The target was Enhancer of translation termination 1 (ETT1) from the yeast Yarrowia lipolytica. The site was a mostly helical surface with an adjoining loop, where many acidic side chains lay among hydrophobic, polar and a few basic ones.

Target sequence: MAKRPLGLNKANKSKKKKLDSAEKAEKAVAKEISPENDESAEPAPALTLDADEEDDMGQLESLYKNWTSSERDSPRILHGVVHECDSLLQKAKGEGLPARFHEIYAASLLDLAEFADKKKPVKKKKVKSDDVAPETSDMFVDAALERVETGLEQYPEDAGLLFVKSRALKQDIDEKMSAVSKEERKETAKKMISQLNKILEVFKLAQKHASTVTPAQLDVVEELIELSGALESVVKQSDISETTLVACEKFYNEILASEKDENTVKKAHRGVGTCKMIVADSLLDLLDDDDEDNDDTVELAKKNLKAAIEHFQKSETDEDGEFMVTLAETMIQYGNLFETESDDQKKWYGEAVKRLRQAQRLGVGKYDEMILELEDD

The starting design was a 98-residue minibinder: SDERIRELMKKLLELLERIEQLAEKIEELAKEGDPETVEELALKIEELAYRLLLLAFKIFRLRRHGSPEEVEELEQEIERLEDEIQKLEEELEQLSKE

This is the structural model for those sequences.
Amino acid sequence: MAKRPLGLNKANKSKKKKLDSAEKAEKAVAKEISPENDESAEPAPALTLDADEEDDMGQLESLYKNWTSSERDSPRILHGVVHECDSLLQKAKGEGLPARFHEIYAASLLDLAEFADKKKPVKKKKVKSDDVAPETSDMFVDAALERVETGLEQYPEDAGLLFVKSRALKQDIDEKMSAVSKEERKETAKKMISQLNKILEVFKLAQKHASTVTPAQLDVVEELIELSGALESVVKQSDISETTLVACEKFYNEILASEKDENTVKKAHRGVGTCKMIVADSLLDLLDDDDEDNDDTVELAKKNLKAAIEHFQKSETDEDGEFMVTLAETMIQYGNLFETESDDQKKWYGEAVKRLRQAQRLGVGKYDEMILELEDD
Amino acid sequence: SDERIRELMKKLLELLERIEQLAEKIEELAKEGDPETVEELALKIEELAYRLLLLAFKIFRLRRHGSPEEVEELEQEIERLEDEIQKLEEELEQLSKE
Repeated sequence: MAKRPLGLNKANKSKKKKLDSAEKAEKAVAKEISPENDESAEPAPALTLDADEEDDMGQLESLYKNWTSSERDSPRILHGVVHECDSLLQKAKGEGLPARFHEIYAASLLDLAEFADKKKPVKKKKVKSDDVAPETSDMFVDAALERVETGLEQYPEDAGLLFVKSRALKQDIDEKMSAVSKEERKETAKKMISQLNKILEVFKLAQKHASTVTPAQLDVVEELIELSGALESVVKQSDISETTLVACEKFYNEILASEKDENTVKKAHRGVGTCKMIVADSLLDLLDDDDEDNDDTVELAKKNLKAAIEHFQKSETDEDGEFMVTLAETMIQYGNLFETESDDQKKWYGEAVKRLRQAQRLGVGKYDEMILELEDD
Repeated sequence: SDERIRELMKKLLELLERIEQLAEKIEELAKEGDPETVEELALKIEELAYRLLLLAFKIFRLRRHGSPEEVEELEQEIERLEDEIQKLEEELEQLSKE
């Protein structure tokens, strides 16, 4: 009778593990392209020495498009973009440059931060040189923020600059948190939590001026949700986290009401589902063995998990094995809240097994033991 | 008060069910009703649902250390939310009579 499915809260652990792996990959790439490796000799713009100056932005756009259309795993392209931006700054001689210039420059600096080494917790006694090019991830983020603010002085309502600003502000929190000592972490996290909704408001302002949003741009909202959870775990102050979670869920629902692009709509459905799943997890973490009111808490958690599954199903595809696992884990978590051996528990375990089998067929994970446990009734 | 907190939770769950029933009725009205009126009602329902969710977290945390002032504040907020829900229920009933 007492079959206990594996995978409860595994989604949160898998996501944290994936983030740690991505960070290691970024650091490895940054080491490969560190300053002692100067083979990235920028393509001498000798072909542009006598070029028509009115094509300078066209050349910059072309270089940046090489990055955005690539696998984005080689920062050499980004160094070329930044070099061209520096050249255009010198040519401008104090003349204003268009908003798009500042956007590309700031976005490229911000993307370079993902390949740079993290700042070690070392005294900042040598950071005062203004002539030193950015070398660490925090220096690239600072440079990106300066560029965005320079652009916004001229173009305060430019959607592109505001989108980059929201990305840069979110990344700045990550950099500040990674740079502080253990003694300072809790106090710093409290300060950073208060900034999360302000970053979301910058993103909303950008979307208002652009009149639409892409799935890739929505990544910032997902990152705000993840960051709020990470900061909460440091501070142990869930009220602030849950306010950000609610604001993000509300925003995703606004996207669902206004957007028509299928991929943006699916991304927003996954966003709502994730928010509802996190609410359910938080409610279940409040359960107390001695509390006779657990039934109400479980019932509210069940409502949120059911809603999460419904939203996830609206965004489901036959090609995304990683998402099939996420949905299956949510279904298992929901099934666990029903009576053992009940028809409802068997139904939801069966739905989860379908997704786990499909994910295995797509080459995502091995679930034979878990499937056996879910069917062992 | 454990009893007051239990009553707050009970009321919150009741209000959530009324919100779900309102959402269902609004979906039925969307088939025949004025699109702007239906959208306005749907936005109000969603805002109330978010406020109830925030209240749920506050109630759960007060089980261990809620002061009489904090419990009273939550009781007042739940009363305000119930009034807003009741107004929407009356508004929806008027629309369905046509």

All structures and binding effects described here were computed, and none was measured. Each trial modified the best design so far, called the template. Residues numbered above 200 belong to the target, and the others mentioned belong to the binder.

Trial 1 made R63K, exchanging one basic residue for another on the binder's second helix. The starting design had no reliable placement on ETT1, so Arg63 had no assignable partner. Against the target, the variant was predicted to perform just as poorly as the template, and it was dropped. Its placement remained equally uncertain.

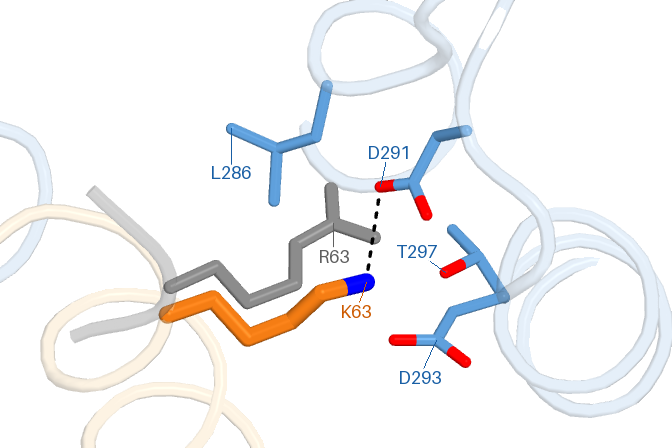
R63K near target Leu286, Asp291, Asp293 and Thr297, with the old side chain gray, the new one orange and target residues blue. Here and below, any dashes link polar atoms that lie close in one sampled model; the text follows the consensus of the predictions, so the two can differ.

Trial 2 tried R61H, at another arginine on that helix with no defined contacts. In the prediction, this binder fared as poorly as the template. It still had no settled position on the target, and Arg61 stayed.

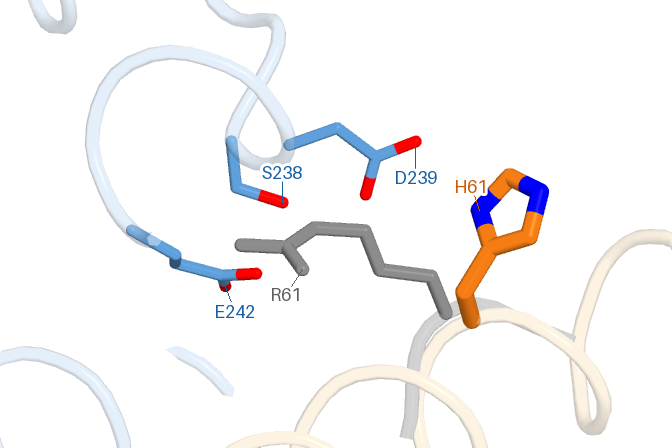
R61H with target Ser238, Asp239 and Glu242.

Trial 3, E39R/E46Q, replaced two second-helix glutamates whose partners were likewise unknown. On evaluation, it was predicted to bind more strongly, and it became the template. The docking was still too uncertain to read contacts from. Shedding negative charge may have eased the approach to an acidic surface, but neither substitution could be credited alone.

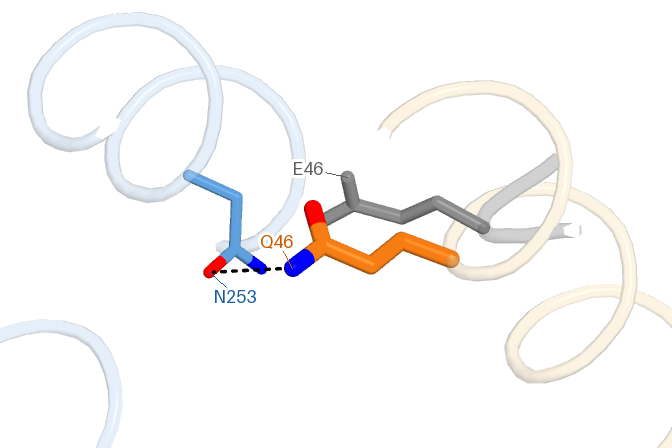
E46Q with target Asn253.

Trial 4, M9Y/L13R/E47W/R63G, changed two residues on each of the first two helices, none with a dependable contact. By the model's reckoning, it was a weaker binder than the template and was discarded. No clear interface emerged to explain this, although glycine in a helix, or a charge replacing leucine, could have unsettled the binder itself.

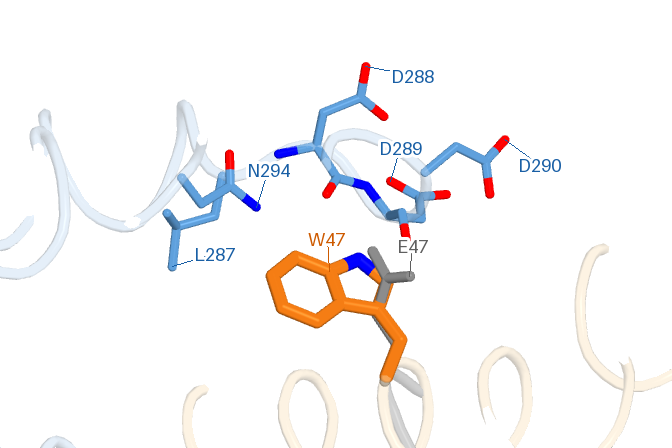
E47W, with the old binder superimposed on the new placement, near target Leu287, Asp288, Asp289, Asp290 and Asn294.

Trial 5 made L13Y/E17K/Y50K/L54Q, again at positions with no established partners. The variant was predicted to bind less avidly than the template and was set aside. It could not be placed reliably either, so the loss of hydrophobic surface at Tyr50 and Leu54 was only a possible cause.

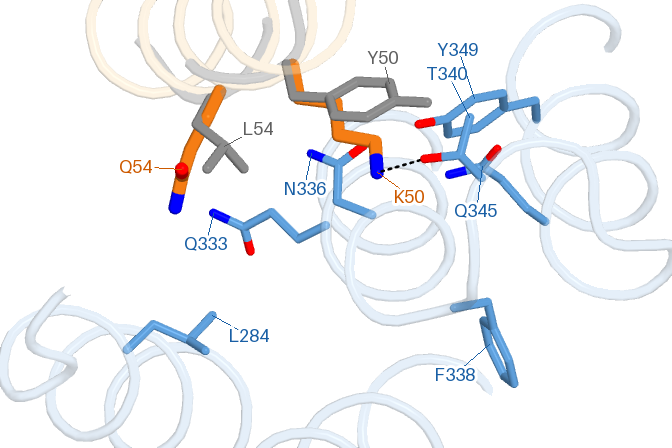
Y50K and L54Q, with the old binder superimposed on the new placement, near target residues including Leu284, Gln333, Phe338 and Tyr349.

Trial 6, A49E/L53M/F60L/R63S, ran along the second helix, where the old residues' contacts were still undefined. Against the target, it was predicted to perform far better, and all four substitutions were carried forward. The binder now had a defined position. Met53 lay against target Leu300 and Leu60 against Leu286, while Glu49 formed a salt bridge with Lys276 despite sitting near the like-charged Glu249. Ser63 made no lasting contact. A better fit of aliphatic side chains to the target's leucines was a plausible reason, though no substitution was tested separately.

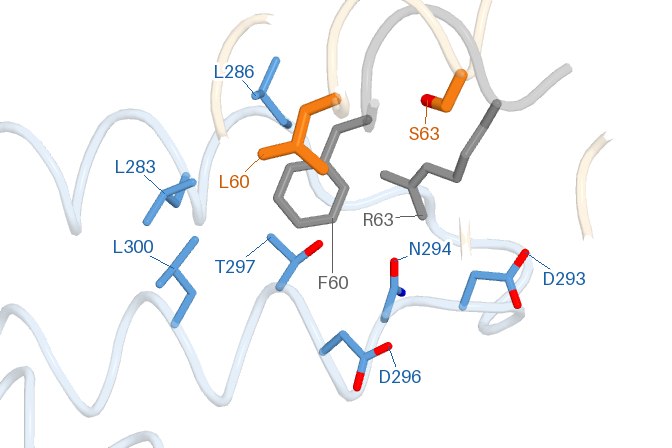
F60L and R63S with target residues including Leu283, Leu286, Asp293 and Thr297.

Trial 7 made Q46H/S63K. Gln46 had rested against target Asn253, and Ser63 had been unengaged. This binder was predicted to hold the target more tightly and became the template. His46 kept the Asn253 contact, and Lys63 made a salt bridge with Asp291 in the target's loop. Binder Glu47 also settled against Lys250, and Leu54 against Thr243. The new charge pair probably helped, although His46 may have contributed too. Lys63 had brought no gain in trial 1, where it replaced another basic residue in a binder with no defined interface.

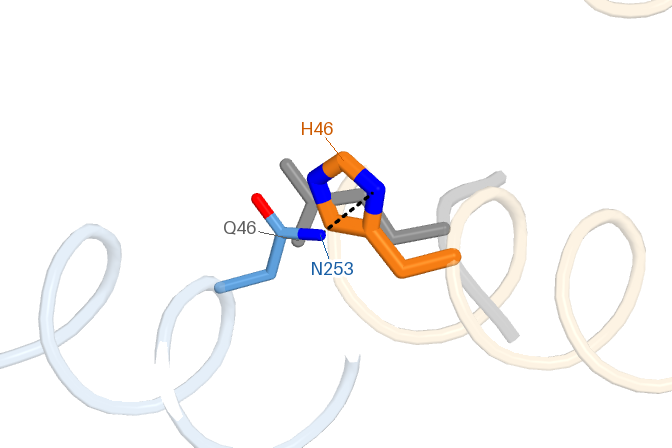
Q46H with target Asn253.

Trial 8 combined D2K/E14K/H46M. Asp2 and Glu14, on the first helix, had no persistent target contacts, while His46 touched Asn253. The computed binding was weaker than the template's, and the variant was rejected. Met46 still met Asn253, Lys2 only grazed Asp291, and Lys14 found no partner. Binder Tyr50 gained contact with Glu249, but Glu17 lost its salt bridge to Lys303 and approached the like-charged Glu299. The packing of Leu43 with Ala257 and of Glu47 with Lys250 also disappeared.

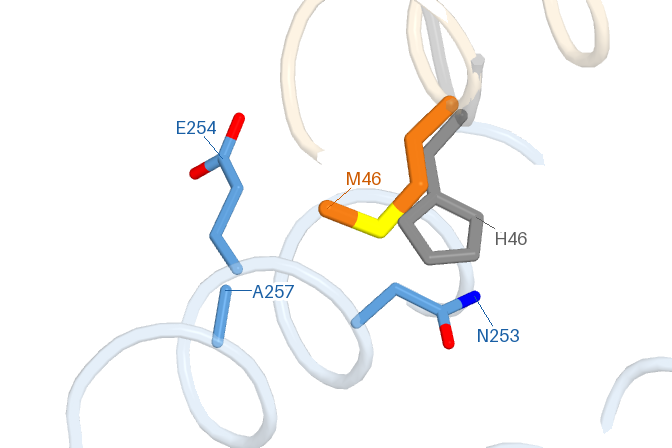
H46M with target Asn253, Glu254 and Ala257.

Trial 9 made D2K/E14K, reversing the same two unengaged charges while leaving His46 alone. The model rated it a stronger binder, and it became the template. Neither lysine made a lasting contact, so the gain may have come from longer-range attraction to the acidic site. The comparison also isolated H46M as the harmful part of trial 8. Simply touching Asn253 was evidently not enough, and methionine may have suited that polar neighbor less well than histidine.

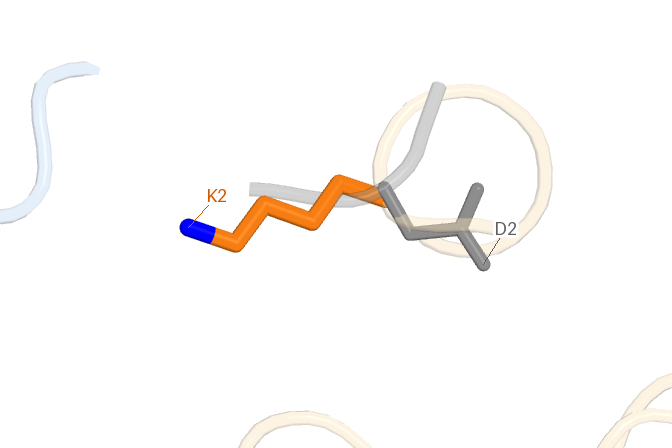
D2K, with no target residue close enough to be drawn.

Trial 10 made H46Q/Y50F. His46 had lain against Asn253, and Tyr50 across Val246, Ala247 and Lys250. The variant was expected to bind about as well as the template, which was retained. The binder shifted, leaving Gln46 only brushing Glu249 and Asn253, and setting Phe50 among Leu245, Val246, Glu249, Cys275, Lys276 and Val279. Binder Arg6 switched its salt bridge from Asp293 to Glu292. Without its hydroxyl, the ring seemed to find a different, more hydrophobic seat, with no net gain for the pair.

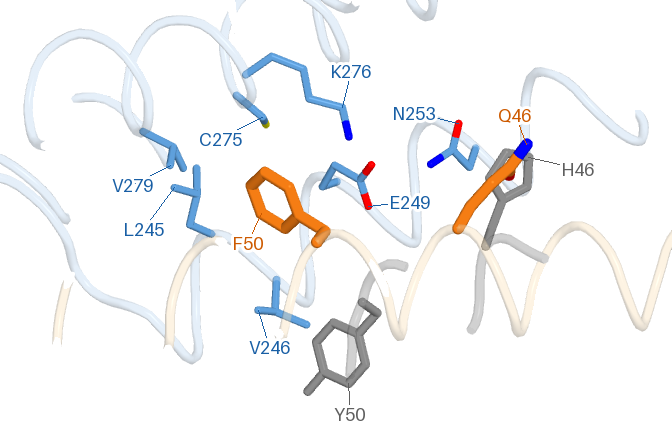
Y50F and H46Q with target residues including Val246, Glu249, Asn253 and Val279.

Trial 11 tried L13Y/R39W/H46N. Leu13 had contacted Asp296, Glu299, Leu300 and Lys303, Arg39 had touched Ala257 and Ser258, and His46 had met Asn253. Its predicted performance was on par with the template, so it was not adopted. Asn46 hydrogen-bonded to Asn253 and the backbone of Lys250. However, Tyr13 no longer reached Asp296, Trp39 kept only Ala257, and Arg6 lost its salt bridge to Asp293. The gains and losses may have cancelled.

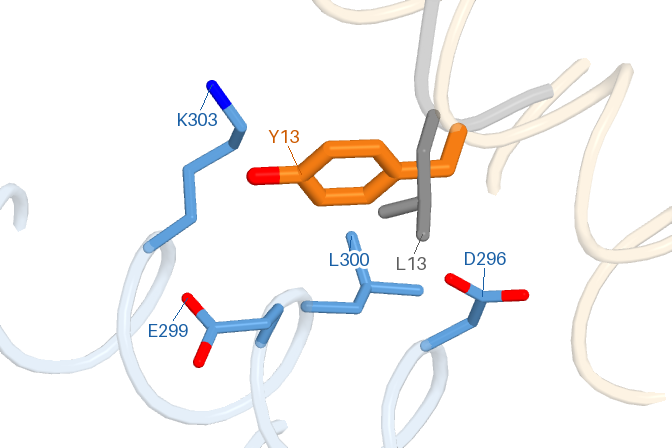
L13Y with target Asp296, Glu299, Leu300 and Lys303.

Trial 12 made E40R/K44R/H46Q. Of the old residues, only His46 had a steady target partner, Asn253. This binder was predicted to hold the target far more loosely and was discarded. Gln46 kept that contact, and neither arginine engaged. Binder Lys10 gained a salt bridge to Asp296, but packing was lost between Leu13 and Lys303, Glu47 and Lys250, and Tyr50 and Ala247. These modest changes did not explain so large a drop. Added positive charge was clearly no guarantee of improvement.

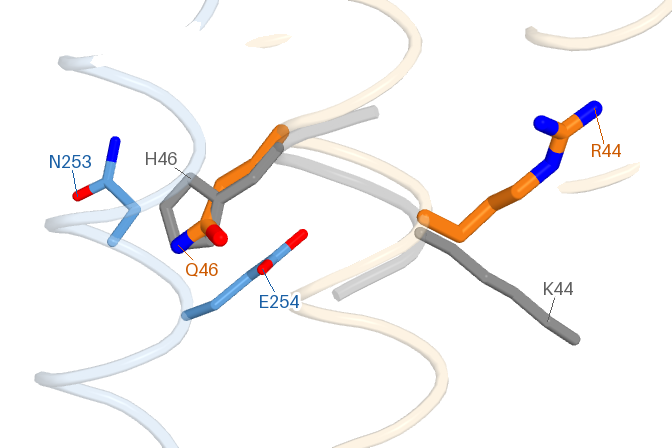
H46Q and K44R with target Asn253 and Glu254.

Trial 13, M9L/H46Q, replaced the residues lying against target Asp296 and Asn253, respectively. Modelled binding came out weaker than the template's, and the pair was dropped. Both new side chains kept those partners, but Leu43 lost its packing with Ala257, as did Glu47 with Lys250. Arg6 traded its Asp293 salt bridge for one with Glu292, and Lys10 paired with Asp296. Losing His46 may have loosened its stretch of helix, although M9L could also have been responsible.

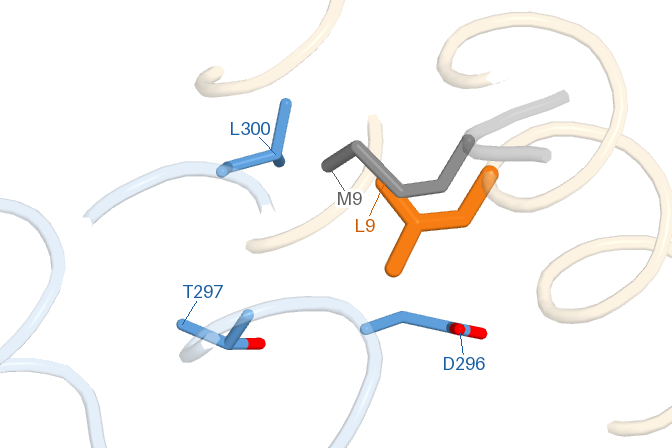
M9L with target Asp296, Thr297 and Leu300.

Trial 14 made L13M/A42H/M53I. Leu13 had sat among Asp296, Glu299, Leu300 and Lys303, Ala42 had no regular partner, and Met53 had spanned Val246 and Leu300. By the model's reckoning, this was a slightly stronger binder, and it became the template. Met13 kept the leucine's neighbors, His42 stayed unengaged, and Ile53 touched only Leu300. Binder Tyr50 gained a hydrogen bond to Asn253 and traded Ala247 for Glu249, Leu54 reached Glu242, and Glu49 no longer crowded Glu249, though Glu47 lost its packing with Lys250. A small resettling of the second helix may have accounted for the gain.

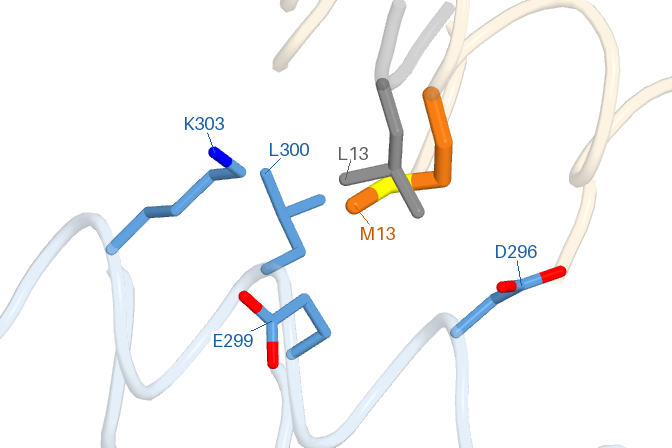
L13M with target Asp296, Glu299, Leu300 and Lys303.

Trial 15 made E20W, at a first-helix glutamate that formed a salt bridge with target Lys303. The variant was expected to bind about as well as the template, and Glu20 stayed. Trp20 lay against the same lysine, while Met13 lost touch with it and Leu16 reached Leu300. Lysine offers both a charged tip and an aliphatic stem, so packing apparently made up for the lost charge pair.

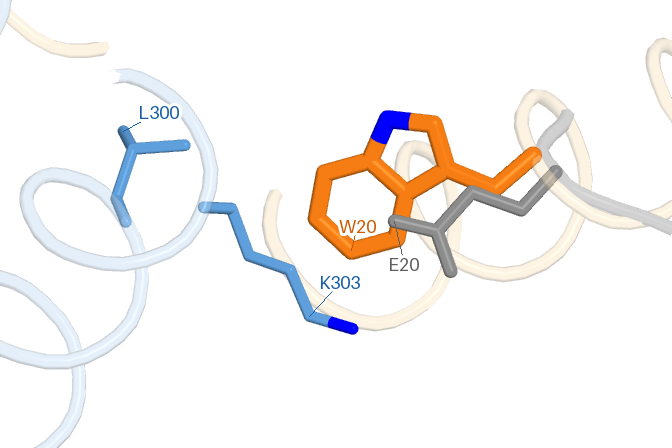
E20W with target Leu300 and Lys303.

Trial 16, A56F, enlarged a second-helix residue that had only just reached target Leu300. Against the target, it was predicted to perform on par with the template and was not kept. Phe56 contacted Leu283, Asp296, Thr297 and Leu300, but Met9 lost Asp296 and Leu60 lost Thr297. The ring seemed largely to take over surface that its neighbors had already covered.

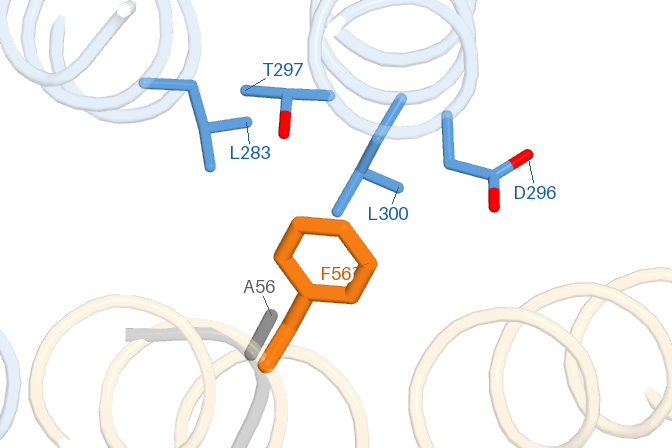
A56F with target Leu283, Asp296, Thr297 and Leu300.

Trial 17, M13L/H42A/H46Y, restored two earlier residues and put a larger ring at position 46. Met13 had touched Asp296, Glu299, Leu300 and Lys303, His42 had been free, and His46 had met Asn253. This binder was predicted to hold the target more loosely and was rejected. Leu13 and Tyr46 kept the same partners, and Ala42 had none. Some contacts appeared elsewhere, including Leu12 with Leu300, but Ile53 lost Leu300 and Leu60 lost Thr297. That lost packing may have mattered, though the tyrosine's effect could not be separated from the reversions.

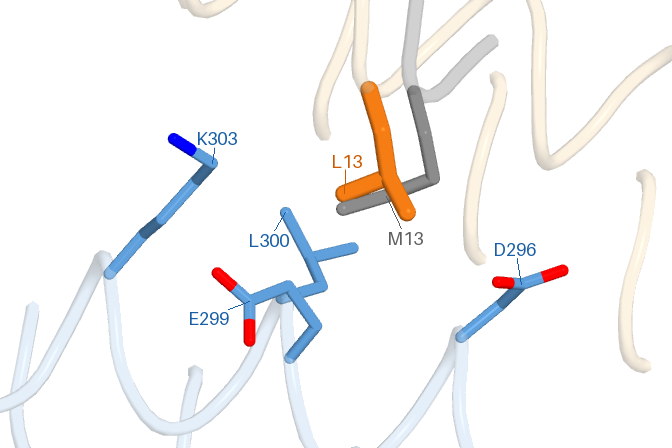
M13L with target Asp296, Glu299, Leu300 and Lys303.

The best design overall was the one from trial 14: SKERIRELMKKLMKLLERIEQLAEKIEELAKEGDPETVRELHLKIHELEYRLILLAFKILRLKRHGSPEEVEELEQEIERLEDEIQKLEEELEQLSKE

It differed from the start by D2K/L13M/E14K/E39R/A42H/E46H/A49E/L53I/F60L/R63K. It was predicted to bind far better, through a confidently modelled interface.

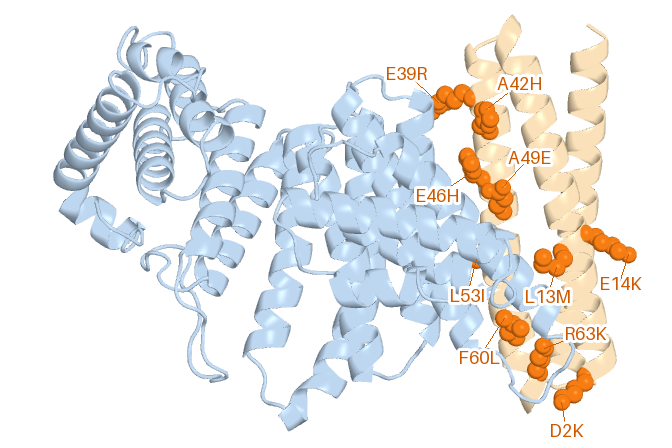
The whole final complex, with the target pale blue, the binder pale orange and the side chains that differ from the start as orange spheres.

The predictions favored a binder whose second helix laid a hydrophobic strip along the target. Ile53 met target Leu300, Leu54 met Glu242 and Val246, and Leu60 met Leu286 and Thr297. Phe57, which was never varied, sat against Glu242, Val279, Ser282, Leu283 and Leu286. Further along, the favored arrangement had an aromatic ring at position 50 over Val246 and Glu249, histidine at 46 beside Asn253, and Arg39 and Leu43 against Ala257. The first helix added methionine at 9, and methionine or leucine at 13, around Asp296 and Leu300.

Around that strip, the predictions favored complementary charges. Binder Arg6, Arg61 and Lys63 paired with target Asp293, Glu242 and Asp291, while Glu20 and Glu47 paired with Lys303 and Lys250. Lysines at 2 and 14 helped as a pair without steady contact. The clearest thing to avoid was methionine at 46, and no variant that gave up His46 improved on its template. The predictions also gave no support to adding positive charge indiscriminately, or to bulky aromatics at 20 and 56, which rearranged contacts without improving computed binding.